The target is a DUF1905 domain-containing protein from Bacteria, and the sequence modelled here may be only one domain of it. The binder is a minibinder of 94 residues. Every structure and every binding effect described below comes from computation; none has been measured at the bench.

Target sequence: MAAAPPVSVTGRAEVRAIDERLLLPLPAEASGALPSRGQVAADAVLDGHALSTVIEPDGRQGHWLRIDDELRQALDLRDGAAVEFTLTPTRTWPEPAIPEDFAAALAEADDLEETWASITPMARWEWVRWIGATRSEDTRARRVAVSVDRLRHGARRPCCFNLASCTDPDLSRSGKLRI
Starting binder sequence: QRVTREEIRRIFRKALRKKFKEYKINESWLEALFDELVEYIEEEGDEEEYLEELKEAAENTEDEKERKEYLQEYRFFREFFEELKEERRRRRNQ

Structure prediction before any mutation:
């Protein structure tokens, strides 16, 4: 039997600034309609601008959207700006940006090419998310090394504690989006 | 009374051996995961919510091997958190 088609989630939200970062926290009703408390891959339309994105958890059973420089410039977004959104969950994940140190470690591990290609995009996002969820350079280096070792021994995703936490080190405190 | 970091490590290693028979414990892997675990416990993380997140992830993945990993972790951490709860009881009763 075919899975039910994903339901679009429509609403209005305000852009918020935390330090130099802009983000779009979702209203509780919109967040509750998403298929997961964790990351959700989605086709988004923001004020008529279409993009493929991964909706992030906020550690409070809610979600937020990342606003990169391209999106900010395209919509001239600023702190407090109102945005109309339509979010359509998808199984087609955009490719995660693999940080330079992890990319180098994967490149040196010739034996992992097929493994990395064979895990799901959801899993690849989880590895990248886990590695980046720290400000400590020592911890990050350890996580890169552990990721290579775990992949080499058959793990397909990291073991981490809060799949629905906010793990962005600049935007979170104790796994929750900063208020 | 709080369980010490060394007691948490002991409980974690015991749970690892029980679940992964014939596997040698990788110290680098343990260290990378252990600090995160201690922080989670010190921040008084919602253990039941975490276990539910693992079940949700298992249902959402399209890959059977990934699903098995989420479910194995669910069973491992359920047991680990029960052991931690028992250790807390023993310390209160001293």
């Amino acid at each position: 039997m075919a899975a039910a088609p994903p339901v679009s989630v429509t609403g209005r939200a305000e852009v918020r600034a935390i330090d130099e970062r802009l983000l779009l926290p979702l209203p509780a009703e919109a967040s509750g309609a998403l298929p997961s408390r964790g990351q959700v891959a989605a086709d988004a339309v923001l004020d008529g601008h279409a993009l493929s994105t991964v909706i992030e958890p906020d550690g409070r059973q809610g979600h937020w959207l990342r606003i990169d420089d391209e999106l900010r410039q395209a919509l001239d977004l600023r702190d407090g700006a109102a945005v109309e959104f339509t979010l359509t969950p998808t199984r087609t994940w955009p490719e995660p940006a693999i940080p330079e140190d992890f990319a180098a470690a994967l490149a040196e591990a010739d034996d992992l090419e097929e493994t990395w290609a064979s895990i799901t995009p959801m899993a690849r996002w989880e590895w990248v998310r886990w590695i980046g969820a720290t400000r400590s350079e020592d911890t990050r280096a350890r996580r890169v090394a552990v990721s290579v070792d775990r992949l080499r021994h058959g793990a397909r995703r990291p073991c981490c504690f809060n799949l629905a936490s906010c793990t962005d080190p600049d935007l979170s405190r104790s796994g929750k989006l900063r208020i | 009374q709080r369980v010490t970091r060394e007691e948490i490590r002991r409980i974690f290693r015991k749970a690892l051996r029980k679940k992964f028979k014939e596997y040698k414990i990788n110290e680098s892997w343990l260290e990378a995961l252990f600090d995160e675990l201690v922080e989670y416990i010190e921040e008084e993380g919602d253990e039941e919510e975490y276990l539910e997140e693992l079940k949700e992830a298992a249902e959402n993945t399209e890959d059977e091997k990934e699903r098995k990993e989420y479910l194995q972790e669910y069973r491992f951490f359920r047991e680990f958190f029960e052991e931690l709860k028992e250790e807390r009881r023993r310390r209160r009763n001293q």

The starting design lays three helices and a connecting loop against the target. The surface it meets is rich in arginine: Arg142, Arg143 and Arg150 lie on target helices, while Arg37, Arg91, Arg156 and Arg157 lie in loops. Between these charges is a greasier patch around the target's Cys159, Phe161, Leu163 and Ala164. The binder answers with acids and hydrophobics. On its helix 2, Asp35 pairs with target Arg142 and Glu36 with Arg143, while Leu33, Leu37 and Tyr40 rest against Phe161. On helix 3, Glu49 and Glu56 hold Arg37. The loop offers Glu62 to Arg91 and Asp63 to Arg156, and on helix 4, Glu66, Glu69, Tyr70 and Glu73 line the stretch from Thr120 to Arg157. This design is the first parent sequence.

The first candidate carries E36K on helix 2 with E66Q and E69R on helix 4. Taken together, these replacements appear to disfavor binding strongly, so the parent sequence stays. In the parent, Glu36 pairs with target Arg143 and hydrogen-bonds to Trp130, Glu66 pairs with Arg156, and Glu69 pairs with Arg157. The model finds no dependable placement for the candidate, so there are no new contacts to compare. A likely reason is charge: two acids become bases facing an arginine-rich surface, and a third becomes neutral.

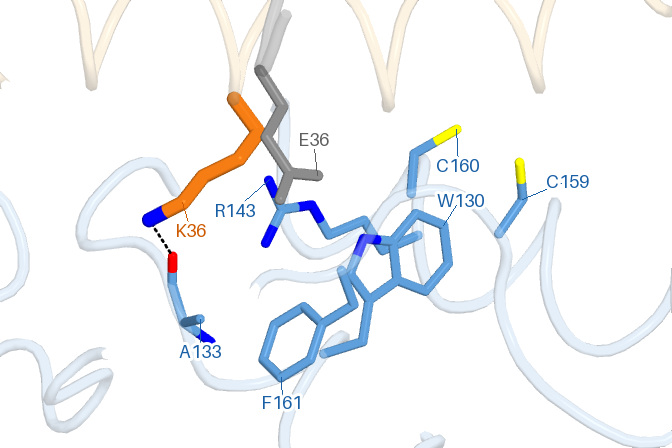
Close-up of E36K, with the old side chain gray, the new one orange, and target residues including Trp130, Arg143 and Phe161 blue. The close-ups each come from a single predicted structure, whose polar contacts are dashed; the text goes by what most predictions agree on, which may be fewer bonds.

The next candidate combines D63N in the loop with E73L and F77Y on helix 4. Computed for the three together: weaker binding than the parent sequence, which is kept. Asp63 gives up its salt bridge with target Arg156, and Asn63 rests on Thr120 instead. Leu73 still touches Cys159 but no longer pairs with Arg157. Tyr77 moves from Cys159 and Phe161 to Cys160. The loss of two acids that faced arginines probably matters, though the share of each replacement is unknown.

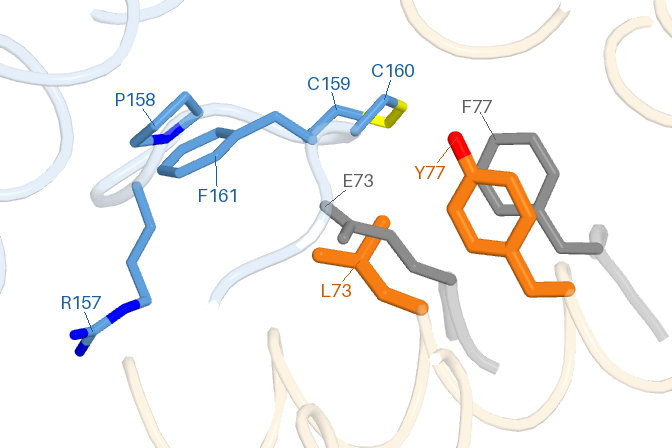
Close-up of E73L and F77Y near target residues Arg157, Cys159, Cys160 and Phe161.

L33S on helix 2, L54Y on helix 3 and E66D on helix 4 come next. Per the run, this trio appears to be roughly neutral, and the parent sequence remains. Ser33 loses the packing that Leu33 had on target Phe161, while Tyr54 gains a hydrogen bond to that residue's backbone and packs on Leu163. Asp66 keeps the salt bridge with Arg156 and a hydrogen bond to Thr120, with less packing. Aspartate has the same charge as glutamate, which may be why the shorter side chain is tolerated.

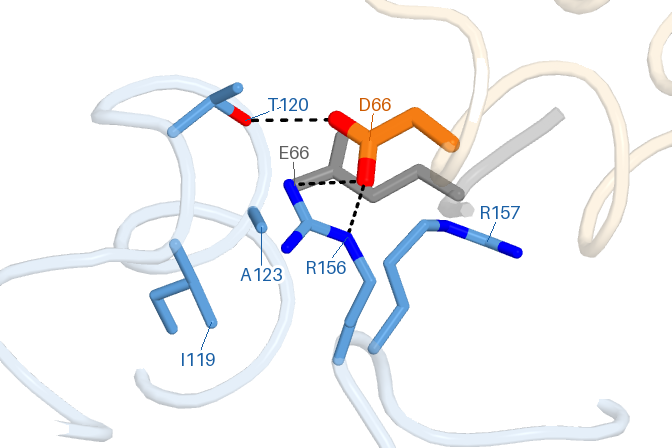
Close-up of E66D beside target residues Thr120, Arg156 and Arg157.

Another candidate pairs E62Q in the loop with E66Q on helix 4. Taken together, they appear to disfavor binding by a large margin, and the parent sequence is retained. Gln62 still packs on target Arg91 but loses its salt bridge. Gln66 keeps one hydrogen bond to Thr120 and gives up both the salt bridge with Arg156 and the packing around it. Glutamine is nearly the size of glutamate but has no charge, so lost charge pairing is the plainest explanation, without saying which position matters more.

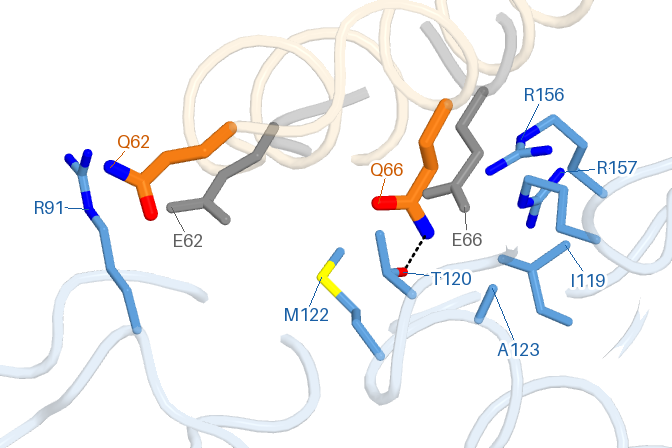
Close-up of E62Q and E66Q, with target residues Arg91, Thr120, Arg156 and Arg157.

E53I and N60M both sit on helix 3. Computed for the pair: tighter binding to the target, and this candidate becomes the new parent sequence. Glu53 already lies against target Leu163 and Ala164; Ile53 keeps both and adds Arg37. Asn60 makes only slight contact, whereas Met60 packs on Trp93 and Met122, and its backbone hydrogen-bonds to Arg91. Some polar contacts disappear, including the salt bridges from Glu56 to Arg37 and from Glu66 to Arg156. The added hydrophobic surface plausibly outweighs them, but the two replacements are not separated.

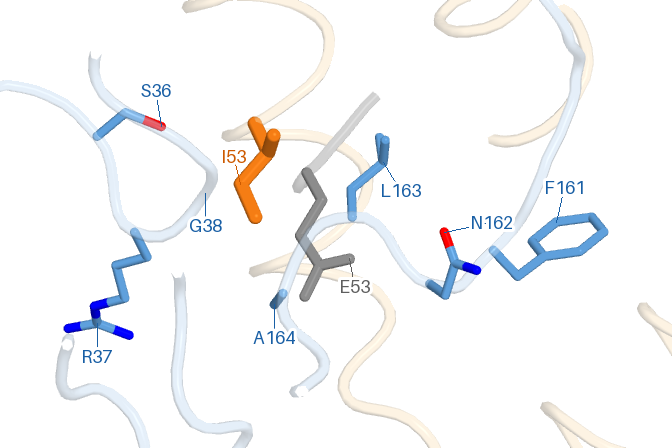
Close-up of E53I near target residues Arg37, Gly38, Leu163 and Ala164.

Y50V and E56Q on helix 3 are then joined by E66Y on helix 4. Per the run, the combination appears to compromise binding severely, so the parent sequence stands. Val50 keeps target Phe161 but loses Leu163. Gln56 retains its contacts with Ser36 and adds a hydrogen bond to the backbone of Arg37. Tyr66 packs on Thr120, Ala123, Arg156 and Arg157, yet its hydrogen bonds to Thr120 are gone. Tyrosine brings no negative charge to this basic patch, which may count against it despite the wider packing.

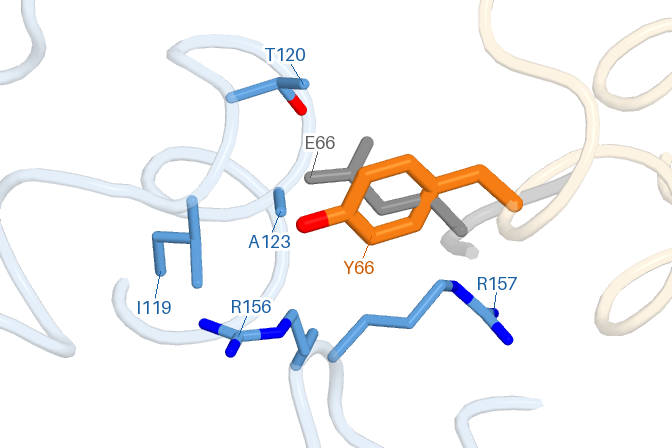
Close-up of E66Y over target residues Thr120, Ala123, Arg156 and Arg157.

The following candidate has Y40V on helix 2 and M60L on helix 3. Taken together, they appear to be about binding-neutral, and the parent sequence is unchanged. Val40 shifts from target Phe161 to Asn162. Leu60 keeps the backbone hydrogen bond to Arg91 and the packing on Met122, exchanging Trp93 for Pro35. Both new side chains remain hydrophobic, which probably helps explain the small effect.

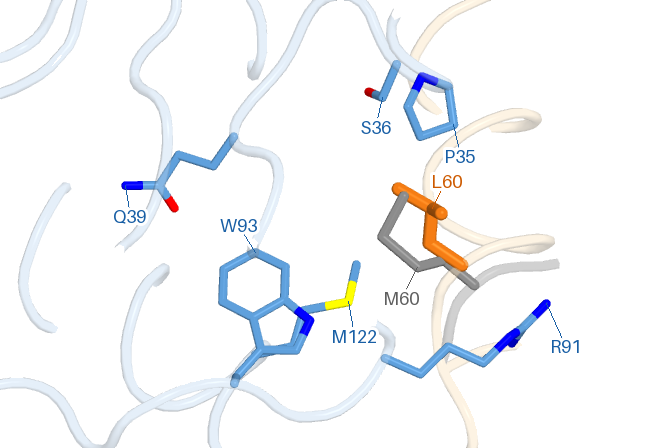
Close-up of M60L with target residues Pro35, Arg91, Trp93 and Met122.

A32L on helix 2 is tried with E56Q on helix 3. Computed for the two: tighter binding than the parent sequence, whose place this candidate takes. Ala32 only grazes target Arg142, but Leu32 packs on Trp130, Arg142, Arg143 and Val146. Gln56 holds on to Ser36 and adds a hydrogen bond to the backbone of Arg37. The larger hydrophobic side chain at position 32 probably fills space that alanine leaves open, although the effect of E56Q cannot be told apart from it.

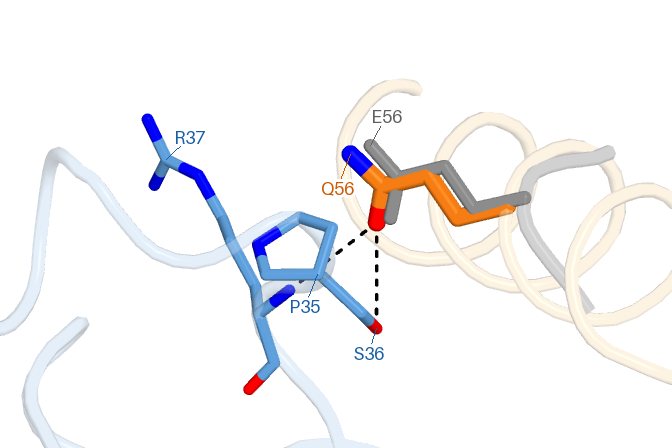
Close-up of E56Q at target residues Pro35, Ser36 and Arg37.

E49L and A57H, both on helix 3, make up the next candidate. Per the run, the pair appears to be close to neutral, and the parent sequence is kept. Leu49 loses the salt bridge with target Arg37 but still packs on it and on Ala164, adding Gln61. His57 gains a hydrogen bond to Ser36 and packs on Met122, where Ala57 makes little contact. One possible reading is that a lost charge pair and new contacts offset each other.

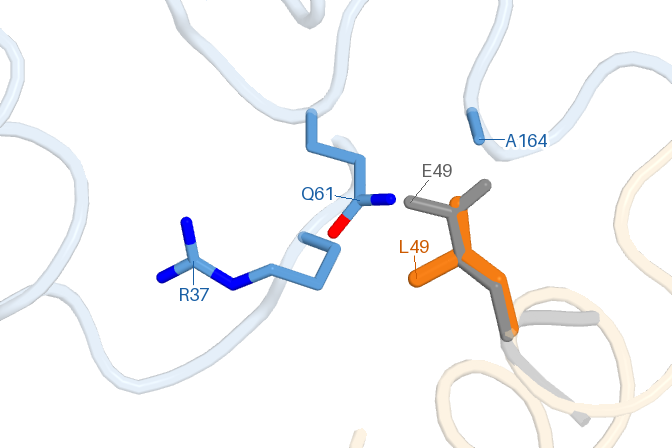
Close-up of E49L with target residues Arg37, Gln61 and Ala164.

Another candidate brings S28F and L37K on helix 2 together with R67E on helix 4. Taken together, they appear to disfavor binding, and the parent sequence holds. Phe28 packs on target Arg142. Lys37 replaces packing on Phe161 with a hydrogen bond to the backbone of Cys160. Arg67 sits close to Arg91, an unfavorable match of charges, but Glu67 makes no lasting contact in its place. Putting a charged lysine where leucine met an aromatic ring is a likely cost, though not an isolated one.

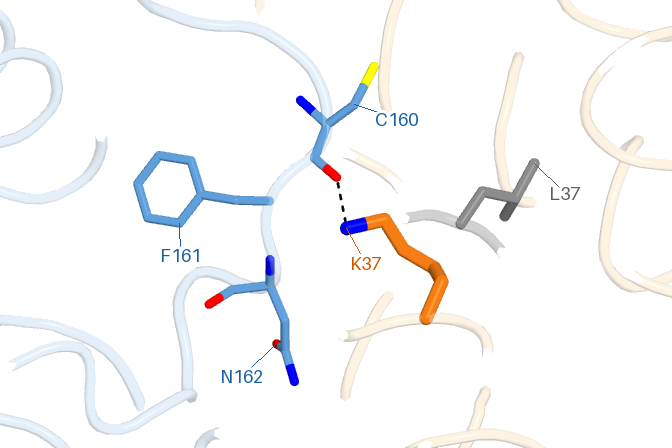
Close-up of L37K near target residues Cys160, Phe161 and Asn162.

W29S and L32D are neighbors on helix 2. Computed for the pair: weaker binding to the target, so the parent sequence stays in place. Ser29 keeps target Val146 but loses Arg150. Asp32 forms a salt bridge with Arg142, at the price of the packing Leu32 had on Trp130, Arg142, Arg143 and Val146. The single charge pair probably does not repay that lost hydrophobic contact.

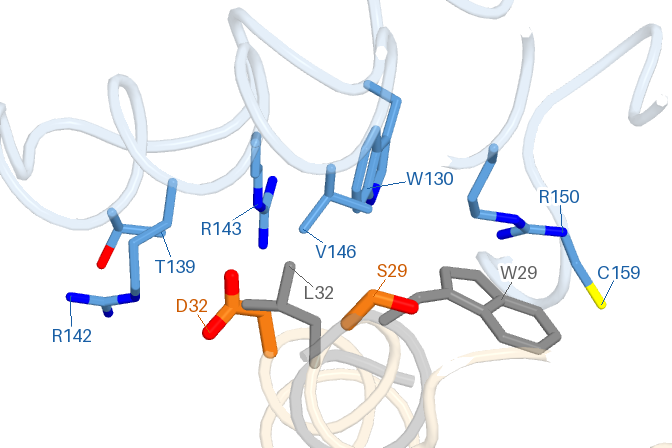
Close-up of W29S and L32D among target residues Trp130, Arg142, Arg143, Val146 and Arg150.

S28E and W29S on helix 2 are now combined with A57H on helix 3. Per the run, the trio appears to boost binding, and it becomes the parent sequence. Glu28 forms a salt bridge with target Arg142. Ser29 still packs on Val146 and gains a hydrogen bond to Asp149. His57 hydrogen-bonds to Ser36, Glu126 and the backbone of Gln39 while packing on Met122. An added acid beside an arginine is a plausible contributor, but the gain belongs to the trio as a whole.

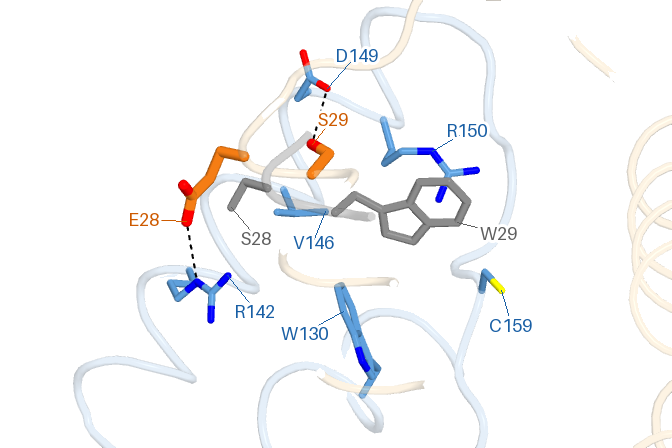
Close-up of S28E and W29S with target residues Arg142, Val146, Asp149 and Arg150.

E49I and Y50F on helix 3 accompany Y70E on helix 4. Taken together, they appear to disfavor binding heavily, and the parent sequence remains. Ile49 loses target Arg37 and touches only Gln61. Phe50 leaves Phe161 and Leu163 for Asn162. Glu70 pairs with Arg157 but now sits near Glu126, to which Tyr70 hydrogen-bonds. Repulsion between those two acids may contribute.

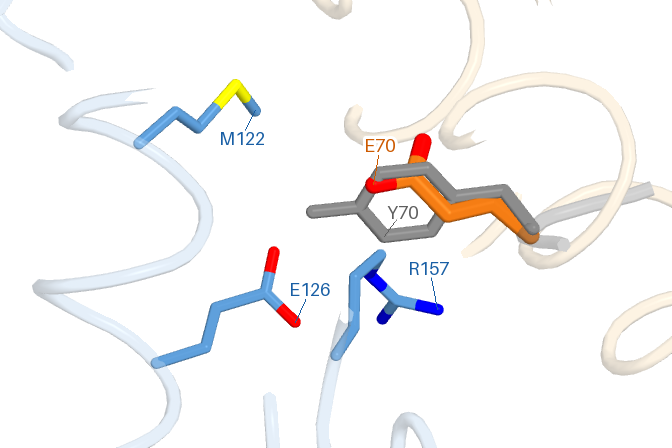
Close-up of Y70E beside target residues Met122, Glu126 and Arg157.

F20R, in a loop, is paired with L33A on helix 2. Computed for the two: essentially unaltered binding, and the parent sequence is kept. Neither Phe20 nor Arg20 settles against the target. Ala33 still packs on target Cys159 and Phe161 and also reaches Cys160. The preserved contacts at position 33 are consistent with the small effect.

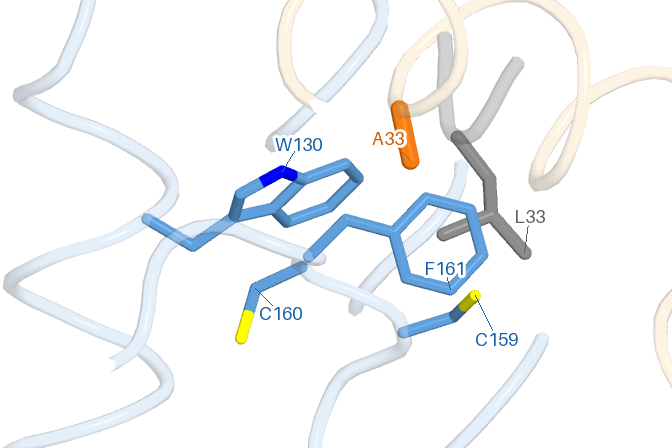
Close-up of L33A, the old binder laid onto the new pose, with target residues Trp130, Cys159, Cys160 and Phe161.

Y40V on helix 2 then meets E49L on helix 3. Per the run, the pair appears to compromise binding, so the parent sequence is retained. Val40 still packs on target Phe161. Leu49 packs on Arg37, Gln61 and Ala164 without the salt bridge to Arg37. Each replacement appeared earlier in a roughly neutral candidate with a different partner, so the loss may reflect the combination, and the contacts alone do not settle it.

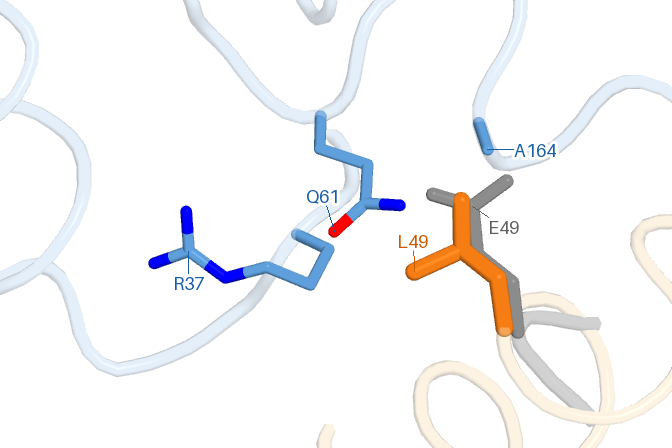
Close-up of E49L in the Y40V background, near target residues Arg37, Gln61 and Ala164.

The last candidate joins E49M and Q56M on helix 3 with Y70H on helix 4. Taken together, they appear to disfavor binding by a wide margin, and the parent sequence stands. Met49 packs on target Arg37 and Gln61 but cannot pair with the arginine's charge. Met56 trades its hydrogen bonds at Ser36 and Arg37 for packing on Pro35. His70 hydrogen-bonds to Glu126 and Arg157 but loses the packing on Met122. Lost polar pairing on helix 3 is a reasonable suspect, with no single replacement isolated.

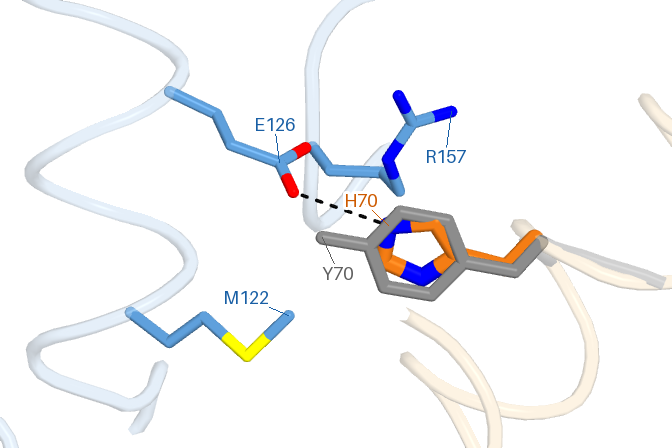
Close-up of Y70H with target residues Met122, Glu126 and Arg157.

The best design overall is therefore the parent sequence that carries S28E, W29S, A32L, E53I, E56Q, A57H and N60M. Its predicted binding is far stronger than that of the starting design.

Final binder sequence: QRVTREEIRRIFRKALRKKFKEYKINEESLELLFDELVEYIEEEGDEEEYLEILKQHAEMTEDEKERKEYLQEYRFFREFFEELKEERRRRRNQ

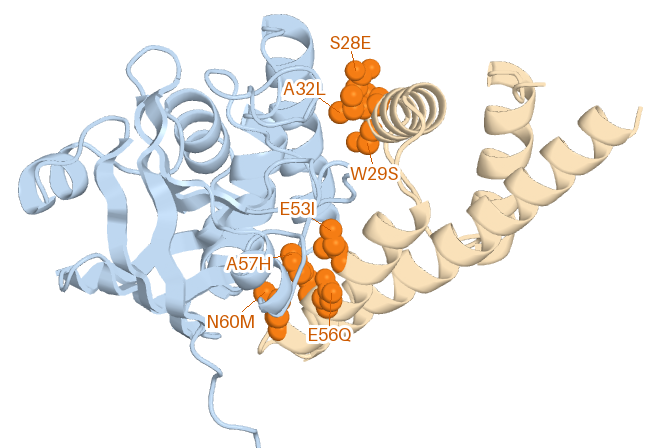
The whole final complex, with the target pale blue, the binder pale orange, and the side chains that differ from the start shown as orange spheres.

What the predictions favor for this target is, first, acids facing its arginines. Position 66 gives the most consistent hint: aspartate appears in a neutral candidate, while glutamine and tyrosine appear only in much weaker ones, always with other replacements. Glu36, Glu69 and Glu73 are also best left acidic, and glutamate at 28 suits Arg142. Glu49 is less clear, since leucine there is neutral in one pairing and weaker in another, while isoleucine and methionine occur only in poor combinations.

Second, the predictions favor hydrophobic side chains where the target offers packing: leucine at 32, isoleucine at 53, and methionine at 60, where leucine also seems acceptable. Leu37 is best kept greasy, while position 33 tolerates serine or alanine in the company tested. Third, polar groups suit the edge near Ser36, with glutamine at 56 and histidine at 57. Tyr50 and Tyr70 are safest unchanged, as every candidate altering them is predicted to be much weaker.

The things to avoid are lysine or arginine facing the arginine patch, neutral stand-ins for its acidic partners, and a charge at position 32 in place of leucine. Because every candidate combines replacements, these remain leanings for each position, not proofs.